# Mutations in a helical minibinder against a Mobiluncus thioesterase domain-containing protein

The surface covered by the binder was a stretch of β-strands and adjoining loops on a thioesterase domain-containing protein from Mobiluncus. The strands presented a mixture of nonpolar and polar side chains, and the loops included two basic residues.

Target sequence, possibly one domain of the protein: MNTKPTVGNIGETTTAKAGETRETAKAGEAGTKLGIEIRDITAESAEATMPVVGNRQPYGLLHGGATALLAEHTASVAAGAWAATHGMAAVGANLTITHVRPAQSGTVRCTAQAQHLGRRTAVYAFQVVSETSGKLISFGSVSCQLVAKNPDGAS

Starting binder sequence: DEEEEEDYEEFLPAMRAAVRQAARQGNKDQIKALMYIFKQYAKELKDPELRRRAKKAYEEIFGPYENQ

The 68-residue binder met the target with its first two helices. Helix 1 reached target Arg101, Lys135, Leu136 and Phe139, while helix 2 lay across the strands around target Gln115, Ala125 and Phe139. All mutations were in the binder, and all residues numbered above 68 belonged to the target.

Each trial modified the working design, meaning the best design up to that point, and was compared with it. Every structure and reported effect came from computational prediction, and none was measured.

## Trial 1: p.Lys28Arg + p.Gln30Glu + p.Tyr36Trp + p.Ala57Glu

In helix 2, Gln30 touched target Thr96, and Tyr36 lay against Gln113, Gln115 and Ala125. Lys28, also in helix 2, and Ala57, in helix 3, had no lasting target contacts. Predicted binding was essentially unchanged, and the mutations were dropped. Glu30 still met Thr96, and Trp36 additionally reached Gln127, without net benefit in this combination.

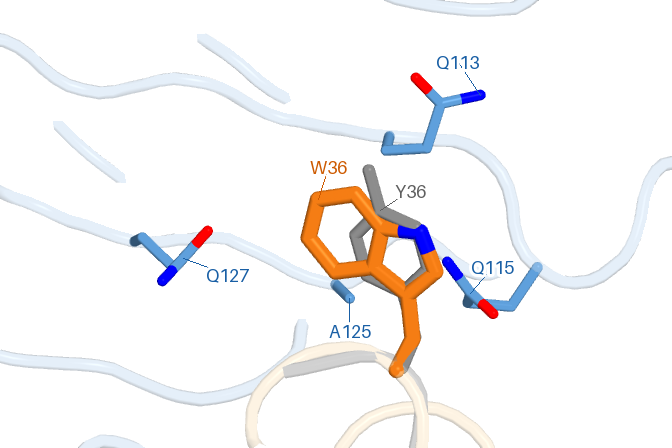
The p.Tyr36Trp mutation (old side chain gray, new orange) with target Gln113, Gln115, Ala125 and Gln127 (blue). Only one of the repeated predictions is pictured each time, with dashes for its possible hydrogen bonds; only those that persist from model to model count as bonds in the text.

## Trial 2: p.Phe11Tyr

Phe11, in helix 1, rested on target Leu136 and Phe139. Tyrosine gave weaker predicted binding and was not kept. Its ring retained both partners, but binder Tyr41 lost contact with Leu136. The added hydroxyl may have been hard to accommodate in this nonpolar cluster.

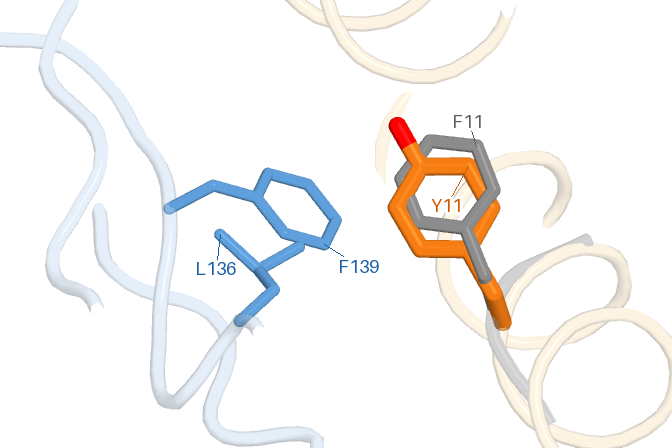
The p.Phe11Tyr mutation beside target Leu136 and Phe139.

## Trial 3: p.Ala14Tyr

Ala14, in helix 1, only grazed target Thr98, Val100 and Phe139. Predicted binding stayed about level, so alanine remained. Tyr14 settled against Thr98 and Val100, binder Glu10 formed a salt bridge with Arg101, and binder Ala18 met Phe139. There was apparently room for a ring, although the extra contacts brought no advantage.

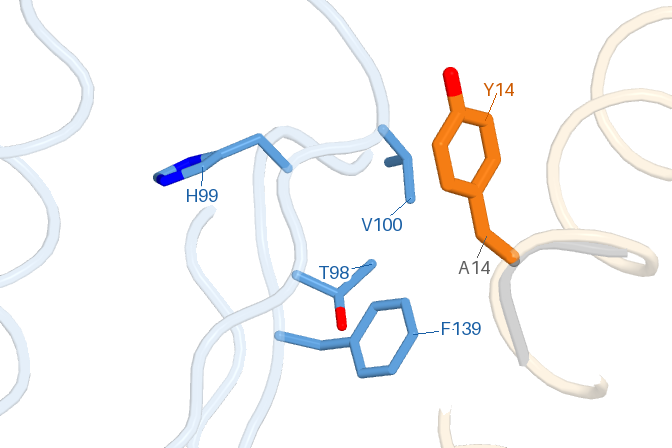
The p.Ala14Tyr mutation with target Thr98, His99, Val100 and Phe139.

## Trial 4: p.Pro13Glu

Pro13 sat within helix 1 and had no persistent target partner. Predicted binding became stronger, and p.Pro13Glu entered the working design. Glu13 had no such partner either, but binder Glu10 paired with target Arg101, and Ala14 and Ala18 closed onto Phe139. Proline lacks the backbone amide hydrogen used in helical hydrogen bonds, so its removal plausibly let the helix seat more evenly.

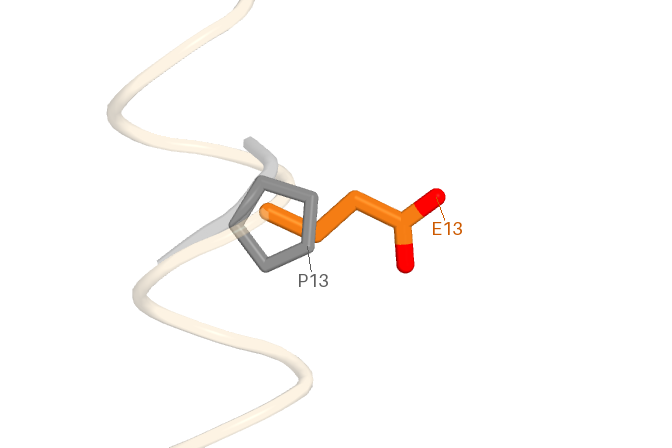
The p.Pro13Glu mutation, with no target residue near enough to draw.

## Trial 5: p.Asn27Ser

Asn27, in the loop before helix 2, brushed target Asn94. Serine made little difference to predicted binding and was not adopted. It held no regular target contact, and binder Gln30 lost its packing against Thr96, suggesting that neither original contact contributed much.

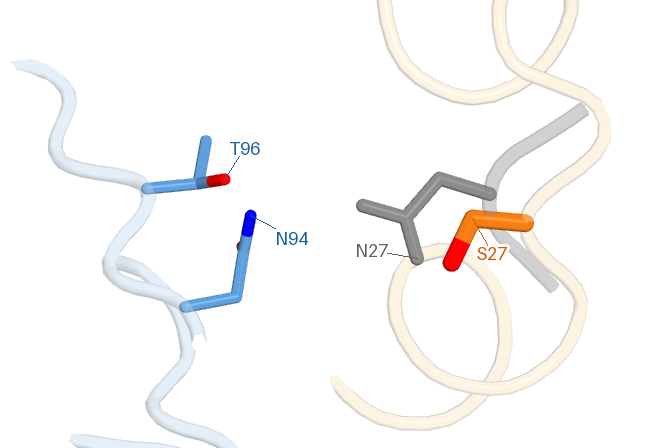
The p.Asn27Ser mutation near target Asn94 and Thr96.

## Trial 6: p.Asn27Asp

The same loop asparagine, at the edge of target Asn94, was exchanged for its acidic counterpart. Predicted binding was comparable, and Asn27 stayed. Asp27 found no stable partner, consistent with a peripheral position that tolerated small polar or acidic side chains.

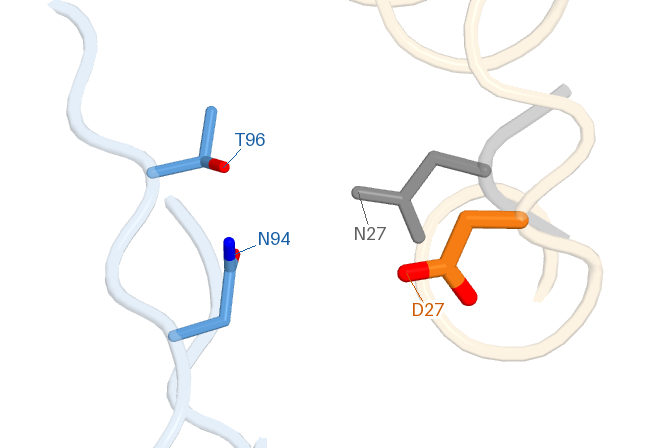
The p.Asn27Asp mutation near target Asn94 and Thr96.

## Trial 7: p.Tyr36Leu

The Tyr36 ring covered target Gln113, Gln115 and Ala125. With leucine, binding was predicted to be weaker, and tyrosine was retained. Leu36 reached only Ala125, and binder Lys32 lost its hydrogen bond to the Gln115 backbone. A flat ring probably spanned the glutamine side chains better than a shorter, branched group.

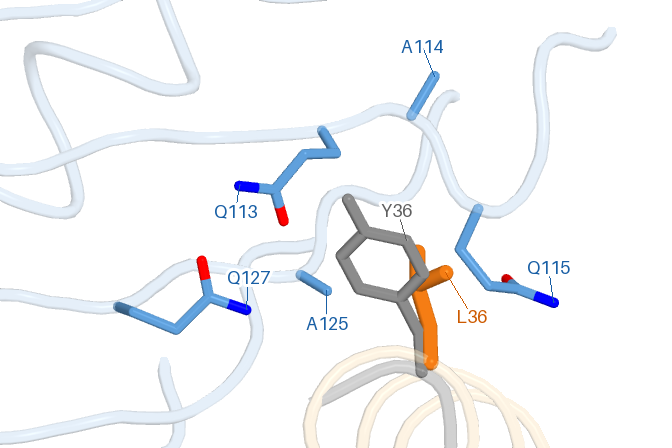
The p.Tyr36Leu mutation with target Gln113, Gln115, Ala125 and Gln127.

## Trial 8: p.Glu10Thr

Glu10, in helix 1, formed a salt bridge with target Arg101. The mutation yielded stronger predicted binding and was carried forward. Thr10 merely skimmed Val100, while binder Asp7 and Ala18 lost their packing against Lys135 and Phe139, respectively. The contacts did not explain the gain, but the Glu10 salt bridge was evidently dispensable.

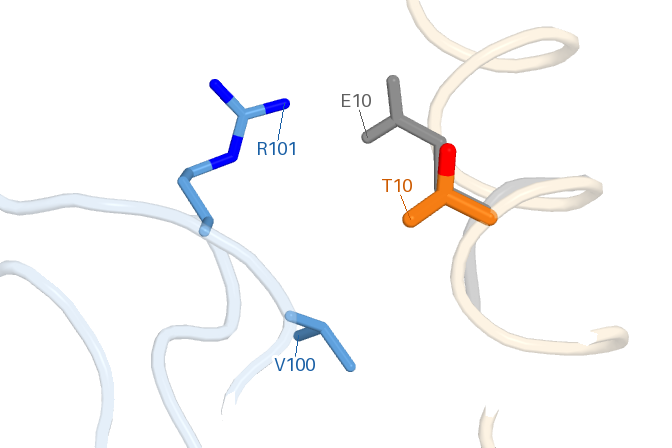
The p.Glu10Thr mutation beside target Val100 and Arg101.

## Trial 9: p.Thr10Met + p.Ala14Phe + p.Ala33Trp + p.Ile37Thr

In helix 1, Thr10 lightly met target Val100, and Ala14 touched Phe139. In helix 2, Ala33 faced Ala125, and Ile37 contacted Ala125, Gln127, Phe139 and Gly140. Predicted binding was far weaker, and the set was discarded. The variant could not be placed reliably on the target, leaving its contacts unknown. Crowding by Trp33 and lost nonpolar packing at position 37 were plausible causes, but no mutation was isolated.

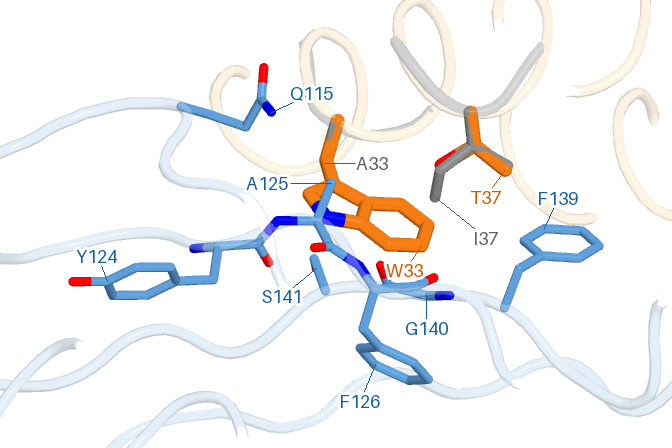
The p.Ala33Trp + p.Ile37Thr mutations, overlaid on the earlier design's pose, with target residues including Ala125, Phe139 and Gly140.

## Trial 10: p.Asp29Leu + p.Tyr36Trp + p.Ile37Val + p.Glu44Ser

Along helix 2, Asp29 touched target Val123, Tyr36 covered Gln113, Gln115 and Ala125, and Ile37 met Ala125, Gln127, Phe139 and Gly140. Glu44 had no consistent contact. This variant was predicted to bind more strongly and became the working design.

Leu29 lay against both His116 and Val123, and Trp36 extended the ring's reach to Thr111, Phe126 and Gln127. Val37 kept only Phe139, and Ser44 remained unengaged. Elsewhere, binder Glu3 gained a salt bridge with Arg101, and Gln40 met Gln127. Leucine probably suited Val123 better than a carboxylate did, and the smaller valine may have made room for tryptophan. No single mutation could be credited, particularly as Trp36 had also appeared in the neutral trial 1.

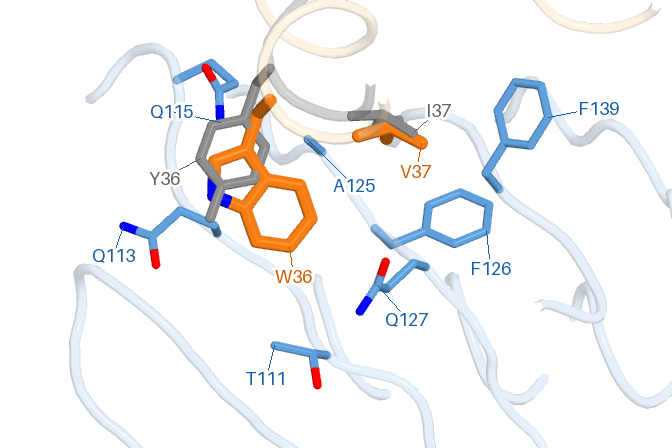
The p.Tyr36Trp + p.Ile37Val mutations with target Thr111, Gln113, Gln115, Ala125, Phe126, Gln127 and Phe139.

## Trial 11: p.Phe11Gln + p.Leu29Ala + p.Gln30Leu + p.Ala33Ser

Phe11 contacted target Leu136 and Phe139, Leu29 met His116 and Val123, Gln30 touched Thr96, and Ala33 faced Ala125. Much weaker predicted binding ruled the combination out. Gln11 touched Val100 and Leu136 but not Phe139, Ala29 kept only Val123, and Leu30 stayed on Thr96. The Glu3–Arg101 and Asp7–Lys135 salt bridges disappeared. Reduced nonpolar coverage at positions 11 and 29 may have outweighed gains such as a hydrogen bond from Ser33 to target Ser141.

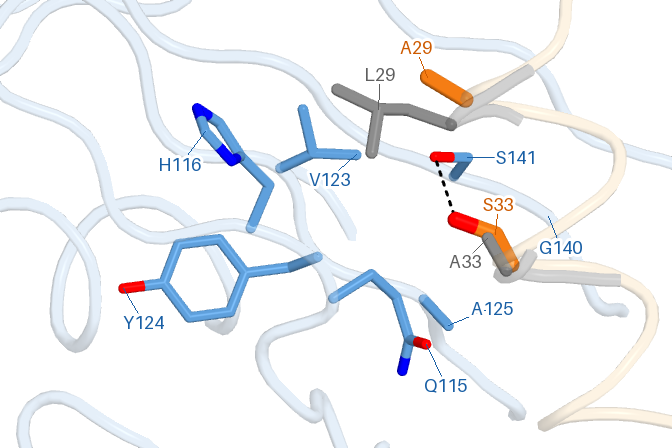
The p.Leu29Ala + p.Ala33Ser mutations with target residues including His116, Val123, Ala125 and Ser141.

## Trial 12: p.Glu3Asp + p.Asp7Gly + p.Met15Ala + p.Leu29Lys

In helix 1, Glu3 and Asp7 each paired with target Arg101 and Lys135, and Met15 leaned on Phe139. Leu29 covered His116 and Val123. Predicted binding weakened sharply, and none of the mutations was kept. Asp3 preserved both salt bridges and Lys29 both packing partners, but Gly7 and Ala15 scarcely reached Arg101 and Phe139, respectively. Lost charge pairing, thinner packing and glycine's tendency to loosen helices could all have contributed.

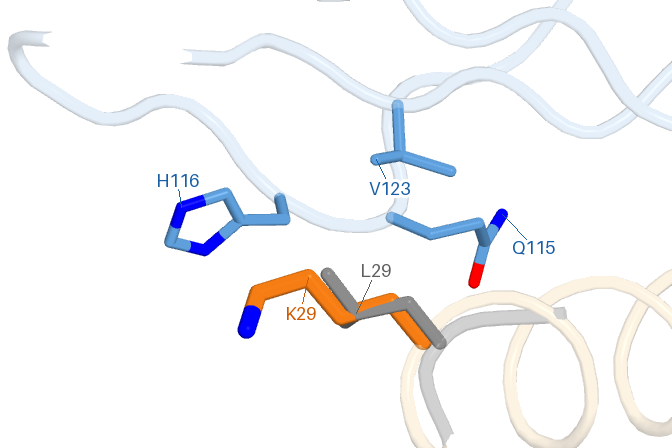
The p.Leu29Lys mutation with target Gln115, His116 and Val123.

## Trial 13: p.Trp36Leu

Trp36 spread over target Thr111, Gln113, Gln115, Ala125, Phe126 and Gln127. Its replacement weakened predicted binding, so tryptophan stayed. Leu36 held only Gln115 and Ala125. Although binder Ala33 now touched Gln115, the Lys32 hydrogen bond and the Glu3–Arg101 salt bridge were lost. Together with trial 7, this pointed to a preference for a broad aromatic face, which may also have helped position Lys32.

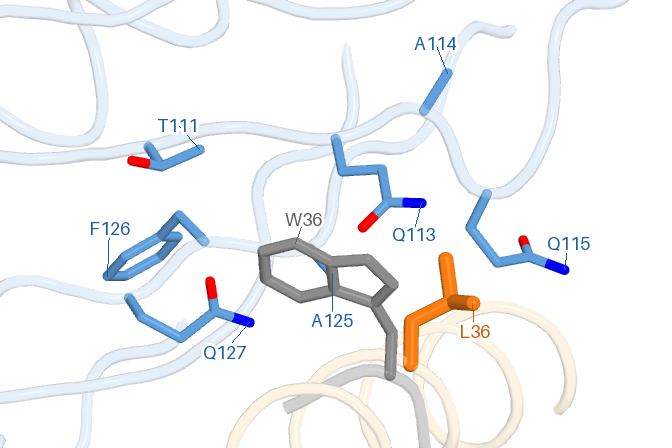
The p.Trp36Leu mutation with target residues including Thr111, Gln113, Gln115, Ala125 and Gln127.

## Trial 14: p.Arg24Ala

Arg24, late in helix 1, made no sustained contact with the target. Predicted binding hardly moved, and the working design was left as it was. Ala24 was equally uninvolved, suggesting that the interface did not depend on this side chain.

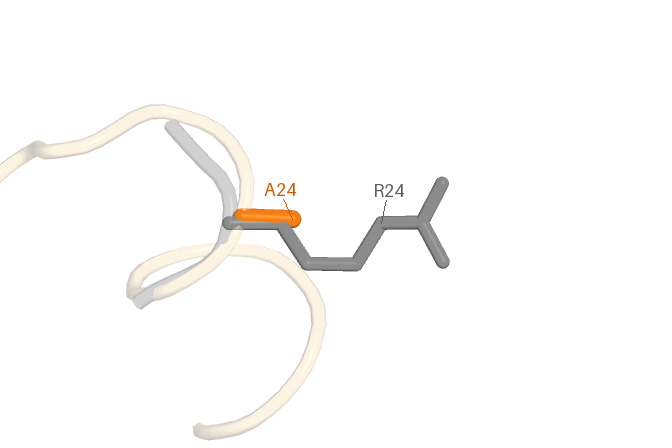
The p.Arg24Ala mutation, with no target residue within drawing range.

## Trial 15: p.Ala18Glu + p.Lys32Arg + p.Ala33Leu + p.Trp36Leu

Ala18, in helix 1, grazed target Thr98 and Phe139. Lys32 lay along Gln115 and hydrogen-bonded to its backbone, Ala33 faced Ala125, and Trp36 covered the glutamine-rich patch. Predicted binding was far weaker, and the variant was set aside.

Glu18 formed a hydrogen bond with Thr98, but Arg32 disengaged, Leu33 met Ser141 instead of Ala125, and Leu36 kept only Gln115. Contacts also shifted elsewhere: binder Asp7, for example, traded its Lys135 salt bridge for a hydrogen bond to the Leu136 backbone. Leu36 had been unfavorable alone, and added bulk at position 33 may have compounded this by displacing helix 2.

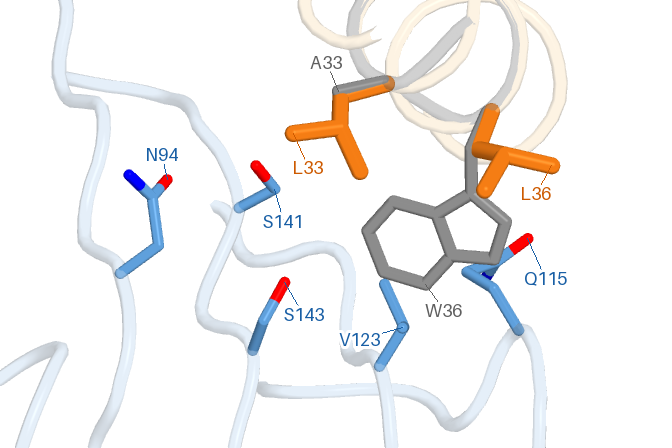
The p.Ala33Leu + p.Trp36Leu mutations, with the old binder overlaid on the new pose, near target Asn94, Gln115, Val123, Ser141 and Ser143.

## Trial 16: p.Glu6Arg

Glu6, in helix 1, lacked a regular target partner. Reversing its charge left predicted binding much the same, and glutamate was retained. Arg6 also found no partner, so charge here seemed to matter little despite the salt bridges of neighboring Asp7.

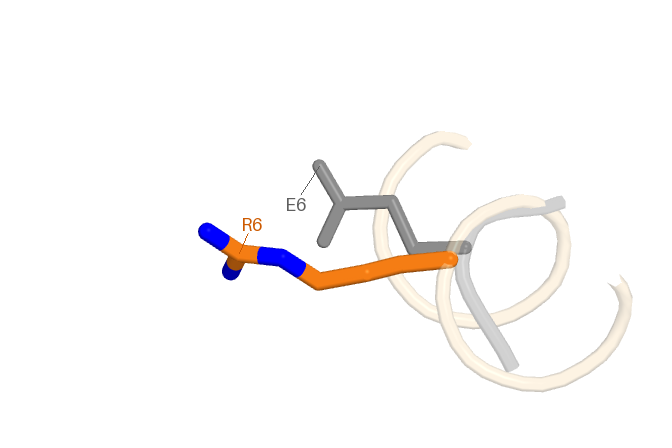
The p.Glu6Arg mutation, with no target residue close enough to show.

## The final design and the target's preferences

The best design overall arose in trial 10 and carried p.Glu10Thr + p.Pro13Glu + p.Asp29Leu + p.Tyr36Trp + p.Ile37Val + p.Glu44Ser. Its interface was modelled with confidence, and its predicted binding was far stronger than that of the starting design.

Final binder sequence: DEEEEEDYETFLEAMRAAVRQAARQGNKLQIKALMWVFKQYAKSLKDPELRRRAKKAYEEIFGPYENQ

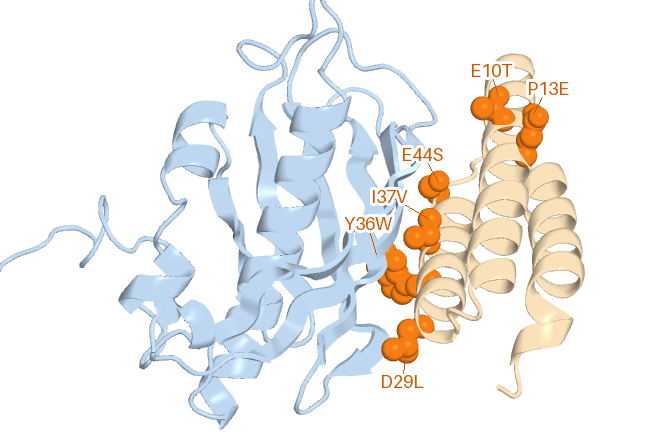
The final complex, with the target pale blue, the binder pale orange and side chains differing from the start as orange spheres.

The predictions favored a nonpolar cluster around target Phe139 and Leu136, supplied by binder Phe11, Ala14, Met15, Leu34, Val37 and Tyr41. Single mutations supported phenylalanine over tyrosine at position 11 and, on the patch around target Gln113, Gln115 and Ala125, an aromatic ring over leucine at position 36. They also favored glutamate over proline at position 13 and threonine over glutamate at position 10.

Less certainly, because the mutations came in groups, the predictions favored acidic residues at positions 3 and 7 opposite target Arg101 and Lys135, leucine at 29 against His116 and Val123, lysine at 32 beside the Gln115 backbone, and a small side chain at 33 over Ala125. Features to avoid appeared to be bulk at position 33, polar or truncated replacements for Phe11 and Met15, and proline or glycine within helix 1. The changes tried at positions 6, 24 and 27 mattered little, and additional contacts alone did not ensure stronger predicted binding.